Target, a bacterial restriction endonuclease type IV Mrr domain-containing protein (possibly a single domain of it): MRDERIGRSPDVAKAAARHNTETDEMLKQALAEMDPYAFEQMIGDLLSAMGYQDVEVTSATGDKGVDVVGVIQMGITDVTEVIQVKRRRGNIGRPVVDGLRGALPYHKAIRGTIITLGGFSSGCKEAAVFPGAAPITLIDGDQLLKLLFKHEIGVSKREIAVWDFDDDYFADRGEDDEEPNDNI

Starting design, a 63-residue minibinder: DELELLRKKYKSSKEYFEKEIKKSSGLSSSEVSSIVDELMEFFYNTYSIPNYYELKDGKFVKI

A model of the two together, with the target as the first chain:
């Protein structure tokens, strides 16, 4: 049953999925092992690819829990965003959101982003989007990987052409030729 | 349900950004509203991954 279809789309798709899973694991490991400053530079590269301007990595100076700063130009006005990076395995808690939100005025920013290799607690997620307070975007490890793939940071995409036999073409020829007046 | 939460977050963030940008820029309410709409589309569409909805013209549209 499956044998007459060896080499069709499912088998190729499975091989590509395995390759992409290996690439994903390689990227995960590289992120966990990177020098902290290089990691923050990579976040700077990601912001630049996402459309931020004047991206600056500040971690070497110890600037009050802010690691990267970037500007979004919106018409005639600029919006500053601050990014904090937490390279931890566990969940990030509410105090990190509260701390970043408190730092926004020093940078003349109206929002910020927290990026972690781990995840966020439910209290953190609640605090991040609170009415009347500056919104904080939360990027967990899985979302970071997806952003890196989307913007081809640390990875590159290639495409390979695959040719399939056209069963329908040959079945259609049979339909057009069926029964030249022979009744059985 | 998920869409309703997205709409609530959108409304809350838009009100906050309109207030802050109007204060800092001195622009008209019309100009601020236009800028905030662009800003909201940028942030949502850029950071929402996986993206089950996209934000177009102030509306969440299923992909």
């Amino acid at each position: 049953m499956r044998d007459e279809r060896i080499g069709r789309s499912p088998d190729v798709a499975k091989a590509a999925a395995r390759h992409n899973t290996e690439t994903d694991e390689m990227l995960k490991q590289a992120l966990a092992e990177m020098d902290p400053y290089a990691f923050e530079q990579m976040i700077g590269d990601l912001l630049s690819a996402m459309g931020y301007q004047d991206v600056e990595v500040t971690s070497a100076t110890g600037d009050k829990g802010v690691d990267v700063v970037g500007v979004i130009q919106m018409g005639i006005t600029d919006v500053t965003e601050v990014i904090q990076v937490k390279r931890r395995r566990g969940n990030i808690g509410r105090p990190v959101v509260d701390g970043l939100r408190g730092a926004l005025p020093y940078h003349k920013a109206i929002r910020g982003t927290i990026i972690t290799l781990g995840g966020f607690s439910s209290g953190c997620k609640e605090a991040a989007v609170f009415p009347g307070a500056a919104p904080i975007t939360l990027i967990d490890g899985d979302q970071l990987l997806k952003l890196l793939f989307k913007h081809e940071i640390g990875v590159s995409k290639r495409e390979i052409a695959v040719w399939d036999f056209d069963d329908d073409y040959f079945a259609d020829r049979g339909e057009d030729d069926e029964e030249p007046n022979d009744n059985i | 349900d998920e869409l309703e939460l997205l709409r609530k977050k959108y409304k809350s963030s838009k009100e906050y950004f309109e207030k802050e940008i109007k204060k800092s820029s001195g622009l008209s309410s019309s100009e601020v509203s236009s800028i905030v709409d662009e800003l909201m589309e940028f942030f949502y569409n850029t950071y929402s991954i996986p993206n089950y909805y996209e934000l177009k013209d102030g509306k969440f549209v299923k992909i």

The site is largely nonpolar. The binder's first helix lies against target I110, R111 and the loop from V129 to P135. Its second helix covers the target's strand residues I72, M74 and V79, passes M50 and Y52, and ends beside K146 and L147 on a target helix.

All structures and binding effects here are computed predictions, not laboratory measurements. Each variant is compared with the parent, the best design up to that point.

Q: Binder P50, at the end of the second helix, rests on target K146. Is any binding benefit predicted from P to V at position 50?

A: No benefit, no harm. V50 meets target Q143 and L147 instead, while binder Y47 gives up packing on target Y52 and T137. Gains and losses may cancel, and the parent stays.

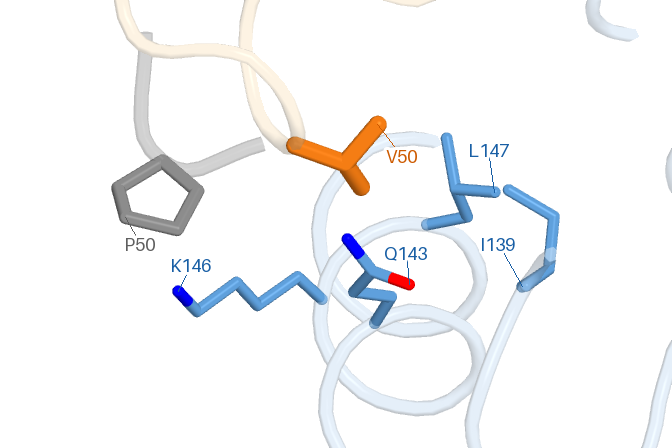
P to V at position 50 near target Q143, K146 and L147, with the old side chain gray, the new one orange and target residues blue. Throughout, dashed lines are the polar contacts of just the one model drawn; the text goes by what most predictions agree on, which may be fewer bonds.

Q: In the second helix, binder E38 grazes target M74, L39 touches M74 and V79, F42 covers M50, Y52, I72 and M74, and F43 meets I72 and R111. Is combining E to F at position 38, L to M at 39, F to I at 42 and F to T at 43 a predicted upgrade?

A: No, it's a large downgrade, with no reliable model of the complex. Losing both rings over the nonpolar patch may be responsible, but the changes cannot be separated.

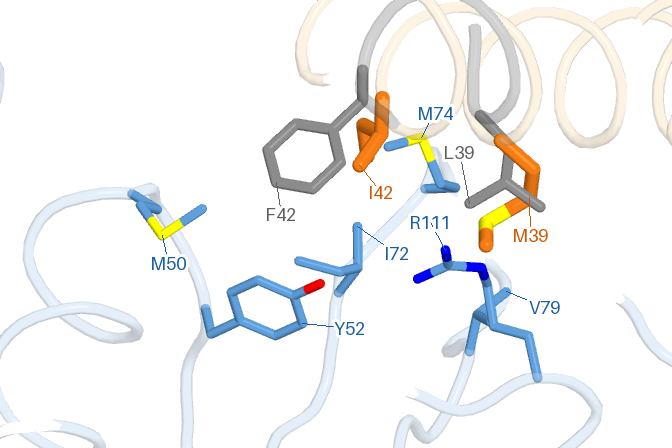
F to I at position 42 and L to M at 39, laid onto the parent's pose near target Y52, I72, M74 and V79.

Q: Binder Y47 lies against target M50, Y52, T137 and I139, and hydrogen-bonds to that Y52. Where does Y to V at position 47 stand in predicted binding?

A: Behind the parent. V47 retains only packing on target Y52. Valine is probably too short to reach the other partners, and its side chain cannot hydrogen-bond.

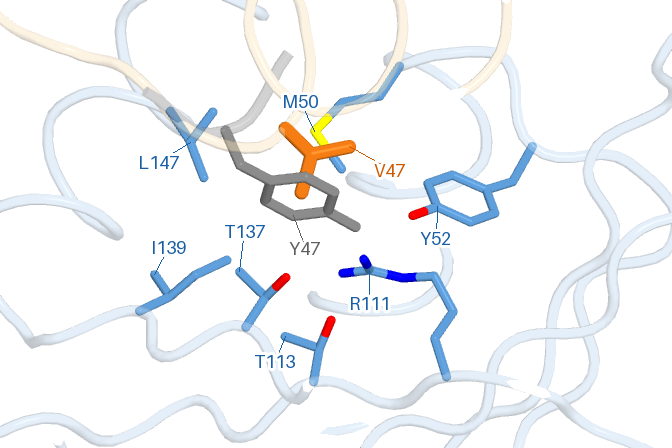
Y to V at position 47, with target M50, Y52, T137 and I139.

Q: Binder E20, in the first helix, leans on target I110. Would a variant with E to S at position 20 be expected to outcompete the parent?

A: No, plausibly it would lose. S20 still touches target I110, so the contacts offer no clear explanation. Serine's weaker preference for helices is one possibility.

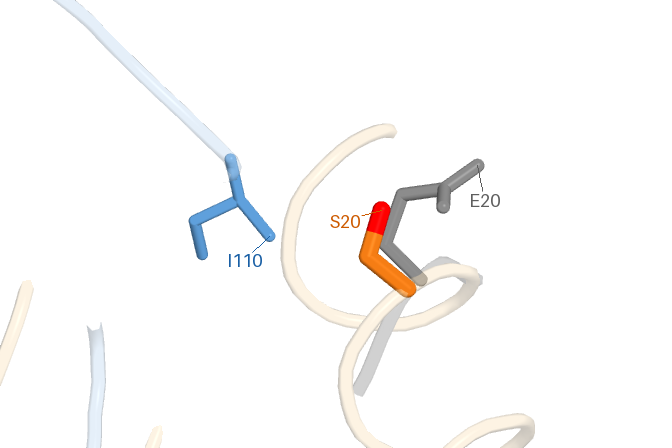
E to S at position 20, beside target I110.

Q: Binder Y16, in the first helix, spreads across target I110 and the loop from G132 to P135. Does Y to D at position 16 give a stronger predicted binder?

A: No, a far weaker one, and the model finds no dependable placement for it. A short, charged side chain likely cannot replace a broad ring on this nonpolar surface.

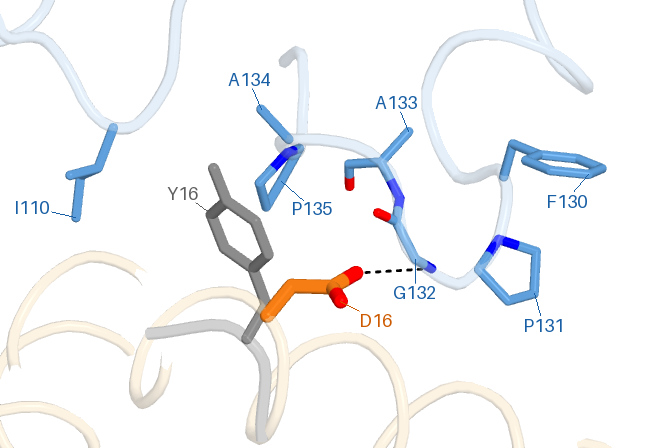
Y to D at position 16, with target I110 and the loop from F130 to P135.

Q: Binder K9 touches target V129, Y16 covers the loop beside I110, I21 meets I110, and Y47 reaches M50, Y52, T137 and I139. Do K to Y at position 9, Y to I at 16, I to V at 21 and Y to A at 47 together weaken or strengthen the modelled grip?

A: They weaken it, and the binder sits differently. Y9 now meets target G102 and V21 meets T77, while I16 has no consistent partner and A47 only brushes T137 and L138. Removing both tyrosines plausibly loosens the original arrangement, though no single change can be blamed.

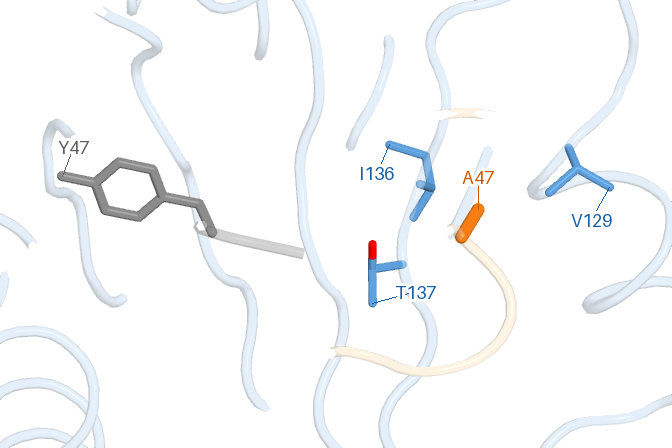
Y to A at position 47 near target I136 and T137, with the old binder laid onto the new pose.

Q: The parent still has Y47, packed around target M50 and Y52 and hydrogen-bonded to the latter. Is any binding benefit predicted from Y to R at position 47?

A: Yes, a predicted benefit, and this variant becomes the parent. R47 keeps the contact with target M50 and the hydrogen bond to Y52, and adds a salt bridge to E81. Arginine has the reach and polar tip that valine lacks, and the charge pairing apparently outweighs repulsion from nearby target R111.

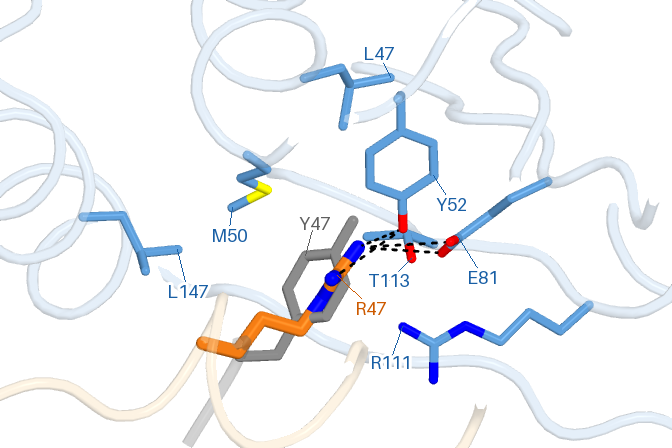
Y to R at position 47, among target M50, Y52, E81 and R111.

Q: Binder K9 touches target V129, S12 skims F130 to G132, F17 lies on I110, R111 and P135, and F43 meets I72 and R111. Is combining K to E at position 9, S to Y at 12, F to Y at 17 and F to I at 43 a predicted upgrade?

A: Yes, it's an upgrade, and all four changes carry forward. Y12 lies against target V129, F130 and P131, and Y17 adds a hydrogen bond to R111 while preserving the ring's contacts. E9 stays on target V129, and I43 retains only R111. Fuller loop coverage and the new bond are plausible contributors, but the credit belongs to the set.

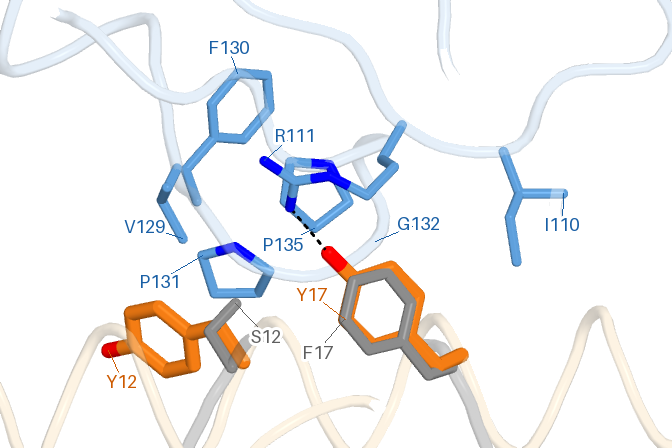
F to Y at position 17 and S to Y at 12, with target I110, R111, V129, F130 and P131.

Q: Binder I43 now sits against target R111. Where does I to Y at position 43 stand in predicted binding?

A: Behind the parent. Y43 touches target I72 as well as R111, but elsewhere binder E20 leaves target I110 and binder S48 loses a backbone hydrogen bond to target K150. The bulkier residue may shift the binder enough to cost more than it adds.

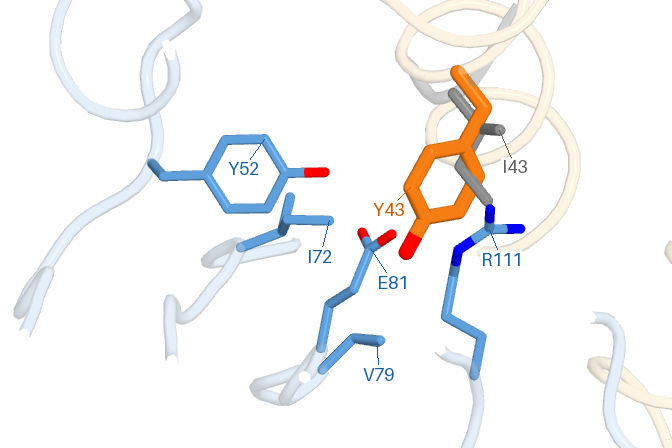
I to Y at position 43, near target I72, E81 and R111.

Q: Binder F42 rests on target G51, Y52 and I72. Would a variant with F to L at position 42 be expected to outcompete the parent?

A: No, plausibly it would lose. L42 makes only glancing contact with target M50 and I72. Leucine is nonpolar too, so the ring's size and flat shape seem to matter here.

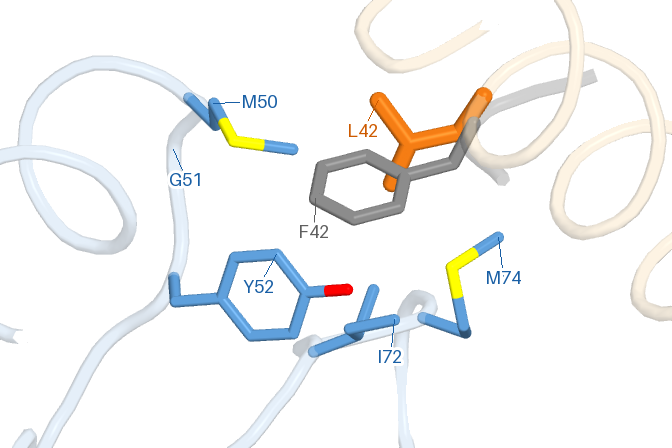
F to L at position 42, with target M50, G51, Y52 and I72.

Q: Binder S48, late in the second helix, hydrogen-bonds to target K150 through both backbone and side chain. Does S to P at position 48 give a stronger predicted binder?

A: No, it is modelled to bind about as well, and the parent stays. P48 trades those bonds for packing on target Q143 and L147, while binder I49 slips off K146 and L147. The exchange appears roughly even.

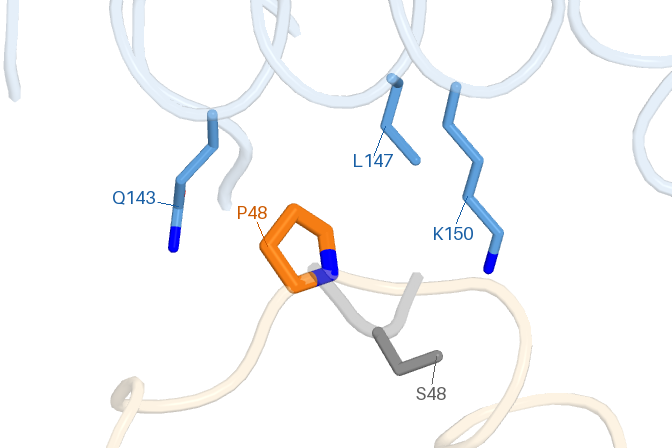
S to P at position 48, near target Q143, L147 and K150.

Q: Binder I35, in the second helix, contacts target M74 and T77. Does I to V at position 35 weaken or strengthen the modelled grip?

A: Neither; it is essentially unchanged, so I35 stays. V35 keeps both partners and also touches target I76. This spot seems to tolerate a slightly smaller branched side chain.

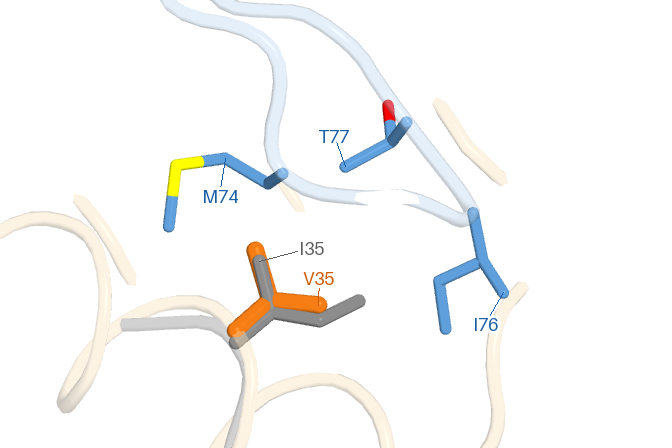
I to V at position 35, with target M74, I76 and T77.

Q: Binder L39 nestles among target I72, M74 and V79. Is any binding benefit predicted from L to I at position 39?

A: None. It's a predicted liability. I39 keeps target I72 and M74 but misses V79, and binder I35 loses target M74. Isoleucine is the same size as leucine but branches closer to the backbone, which probably fits this patch less well.

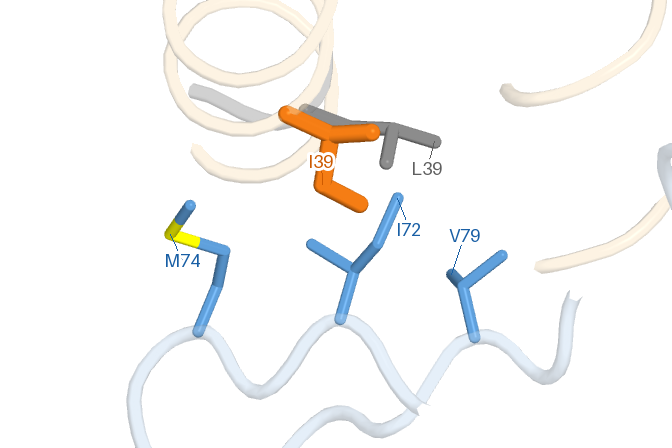
L to I at position 39, with target I72, M74 and V79.

Q: Binder F42 rests on target G51, Y52 and I72, I43 meets R111, and S48 bonds to K150. The binder's own Y52, in a loop, grazes target Q143. Is combining F to R at position 42, I to F at 43, S to F at 48 and Y to L at 52 a predicted upgrade?

A: No, it's a large downgrade. R42 only skims target G51 and I72 to M74. F43 touches target I72 and R111, F48 meets T137, and L52 has no stable partner. Replacing the ring at 42 with a charged group is a likely cause, given the leucine result, but it is not isolated here.

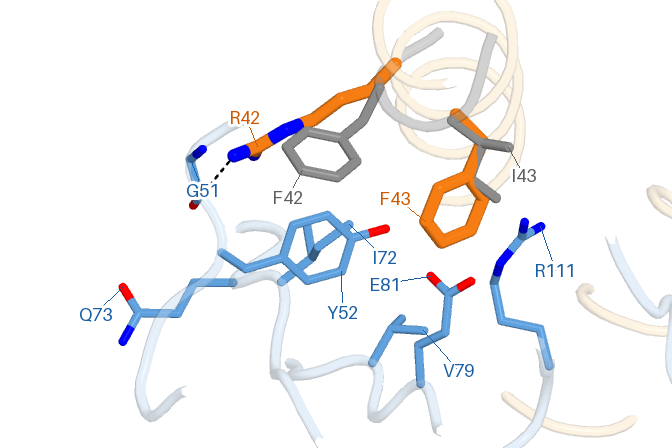
F to R at position 42 and I to F at 43, with target G51, Y52, I72 and R111.

Q: Binder Y16 still covers target I110 and G132 to P135. Where does Y to F at position 16 stand in predicted binding?

A: Level with the parent, which is retained. F16 makes the same contacts. Together with the aspartate result, this suggests that the ring does the work and the hydroxyl is dispensable.

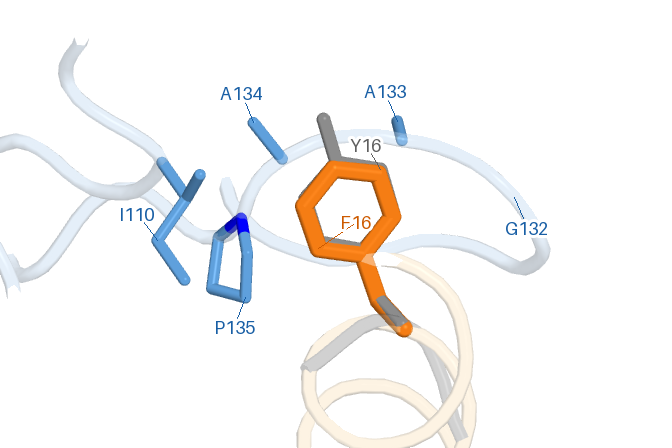
Y to F at position 16, with target I110 and G132 to P135.

Q: In the current parent, binder P50 has no lasting contact with the target. Would a variant with P to V at position 50 be expected to outcompete this parent?

A: Yes, plausibly it would, and it becomes the parent. V50 packs against target Q143, K146 and L147. Binder I49 gains target K150 and binder Y52 hydrogen-bonds to target K146, although S48 loses its bonds to K150. The same change was neutral earlier, when proline had a contact to give up, so its value appears to depend on the rest of the design.

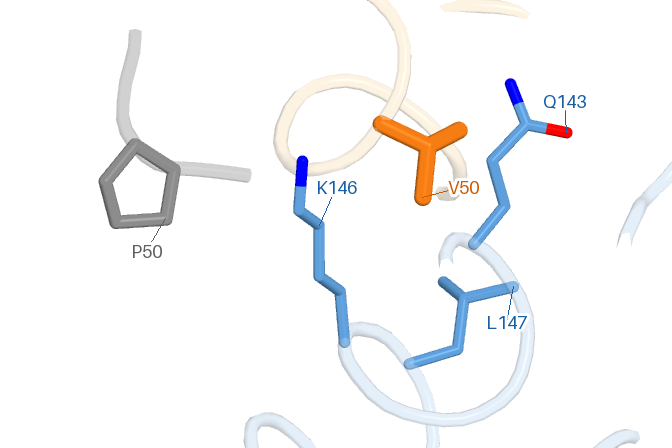
P to V at position 50 near target Q143, K146 and L147, with the old binder laid onto the new pose.

Q: Binder Y17 lies on target I110, R111 and P135 and hydrogen-bonds to R111. Binder E38 grazes target M74, I43 meets R111, and I49 touches K146, L147 and K150. Do Y to V at position 17, E to L at 38, I to S at 43 and I to D at 49 together give a stronger predicted binder?

A: No, a far weaker one, so the parent stays. V17 loses target R111, S43 hardly reaches I72 or R111, and D49 keeps only K150. L38 does settle on target M74, but that probably cannot offset the combined losses. Their separate shares are unknown.

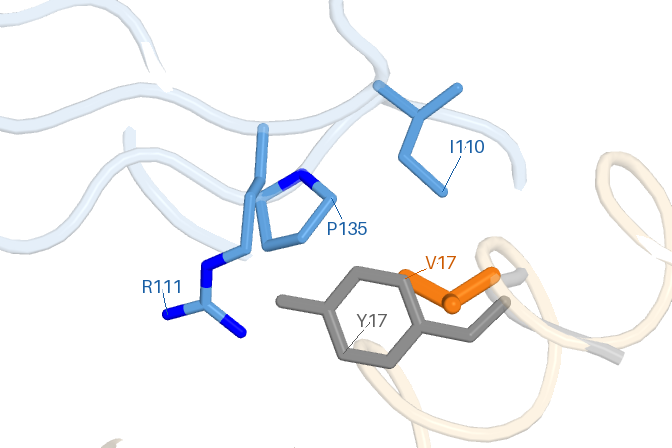
Y to V at position 17, with target I110, R111 and P135.

The best design overall carries E9, Y12, Y17, I43, R47 and V50. Its modelled interface is confident, and its predicted binding is far better than that of the start.

Final design: DELELLRKEYKYSKEYYEKEIKKSSGLSSSEVSSIVDELMEFIYNTRSIVNYYELKDGKFVKI

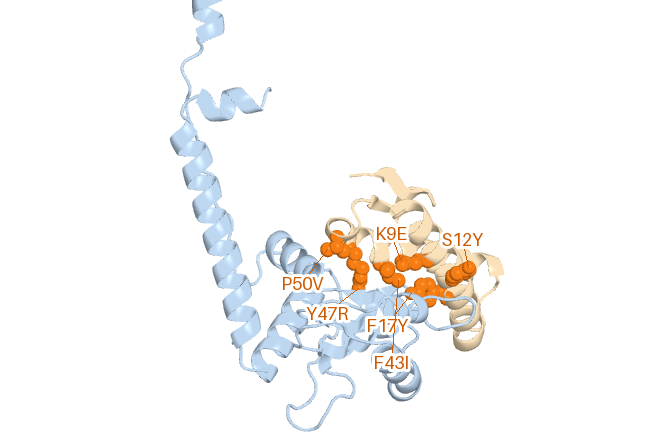
The whole final complex, with the target pale blue, the binder pale orange and side chains that differ from the start as orange spheres.

Along the binder's first helix, the predictions favor aromatic cover for target I110 and the V129 to P135 loop. Position 16 takes tyrosine or phenylalanine. Tyrosines at 12 and 17, the latter bonding to target R111, also look useful, though they arrived as part of a set.

Along the second helix, they favor leucine at 39 on target I72, M74 and V79, phenylalanine at 42 on G51, Y52 and I72, and isoleucine or valine at 35. Position 47 does best with arginine, long enough to bond to target Y52 and pair with E81. Nonpolar I49 and V50 suit the target helix around K146 and L147, with valine's benefit depending on context.

The predictions argue against aspartate at 16, serine at 20, isoleucine at 39, losing the ring at 42, tyrosine in place of isoleucine at 43, and a short side chain at 47.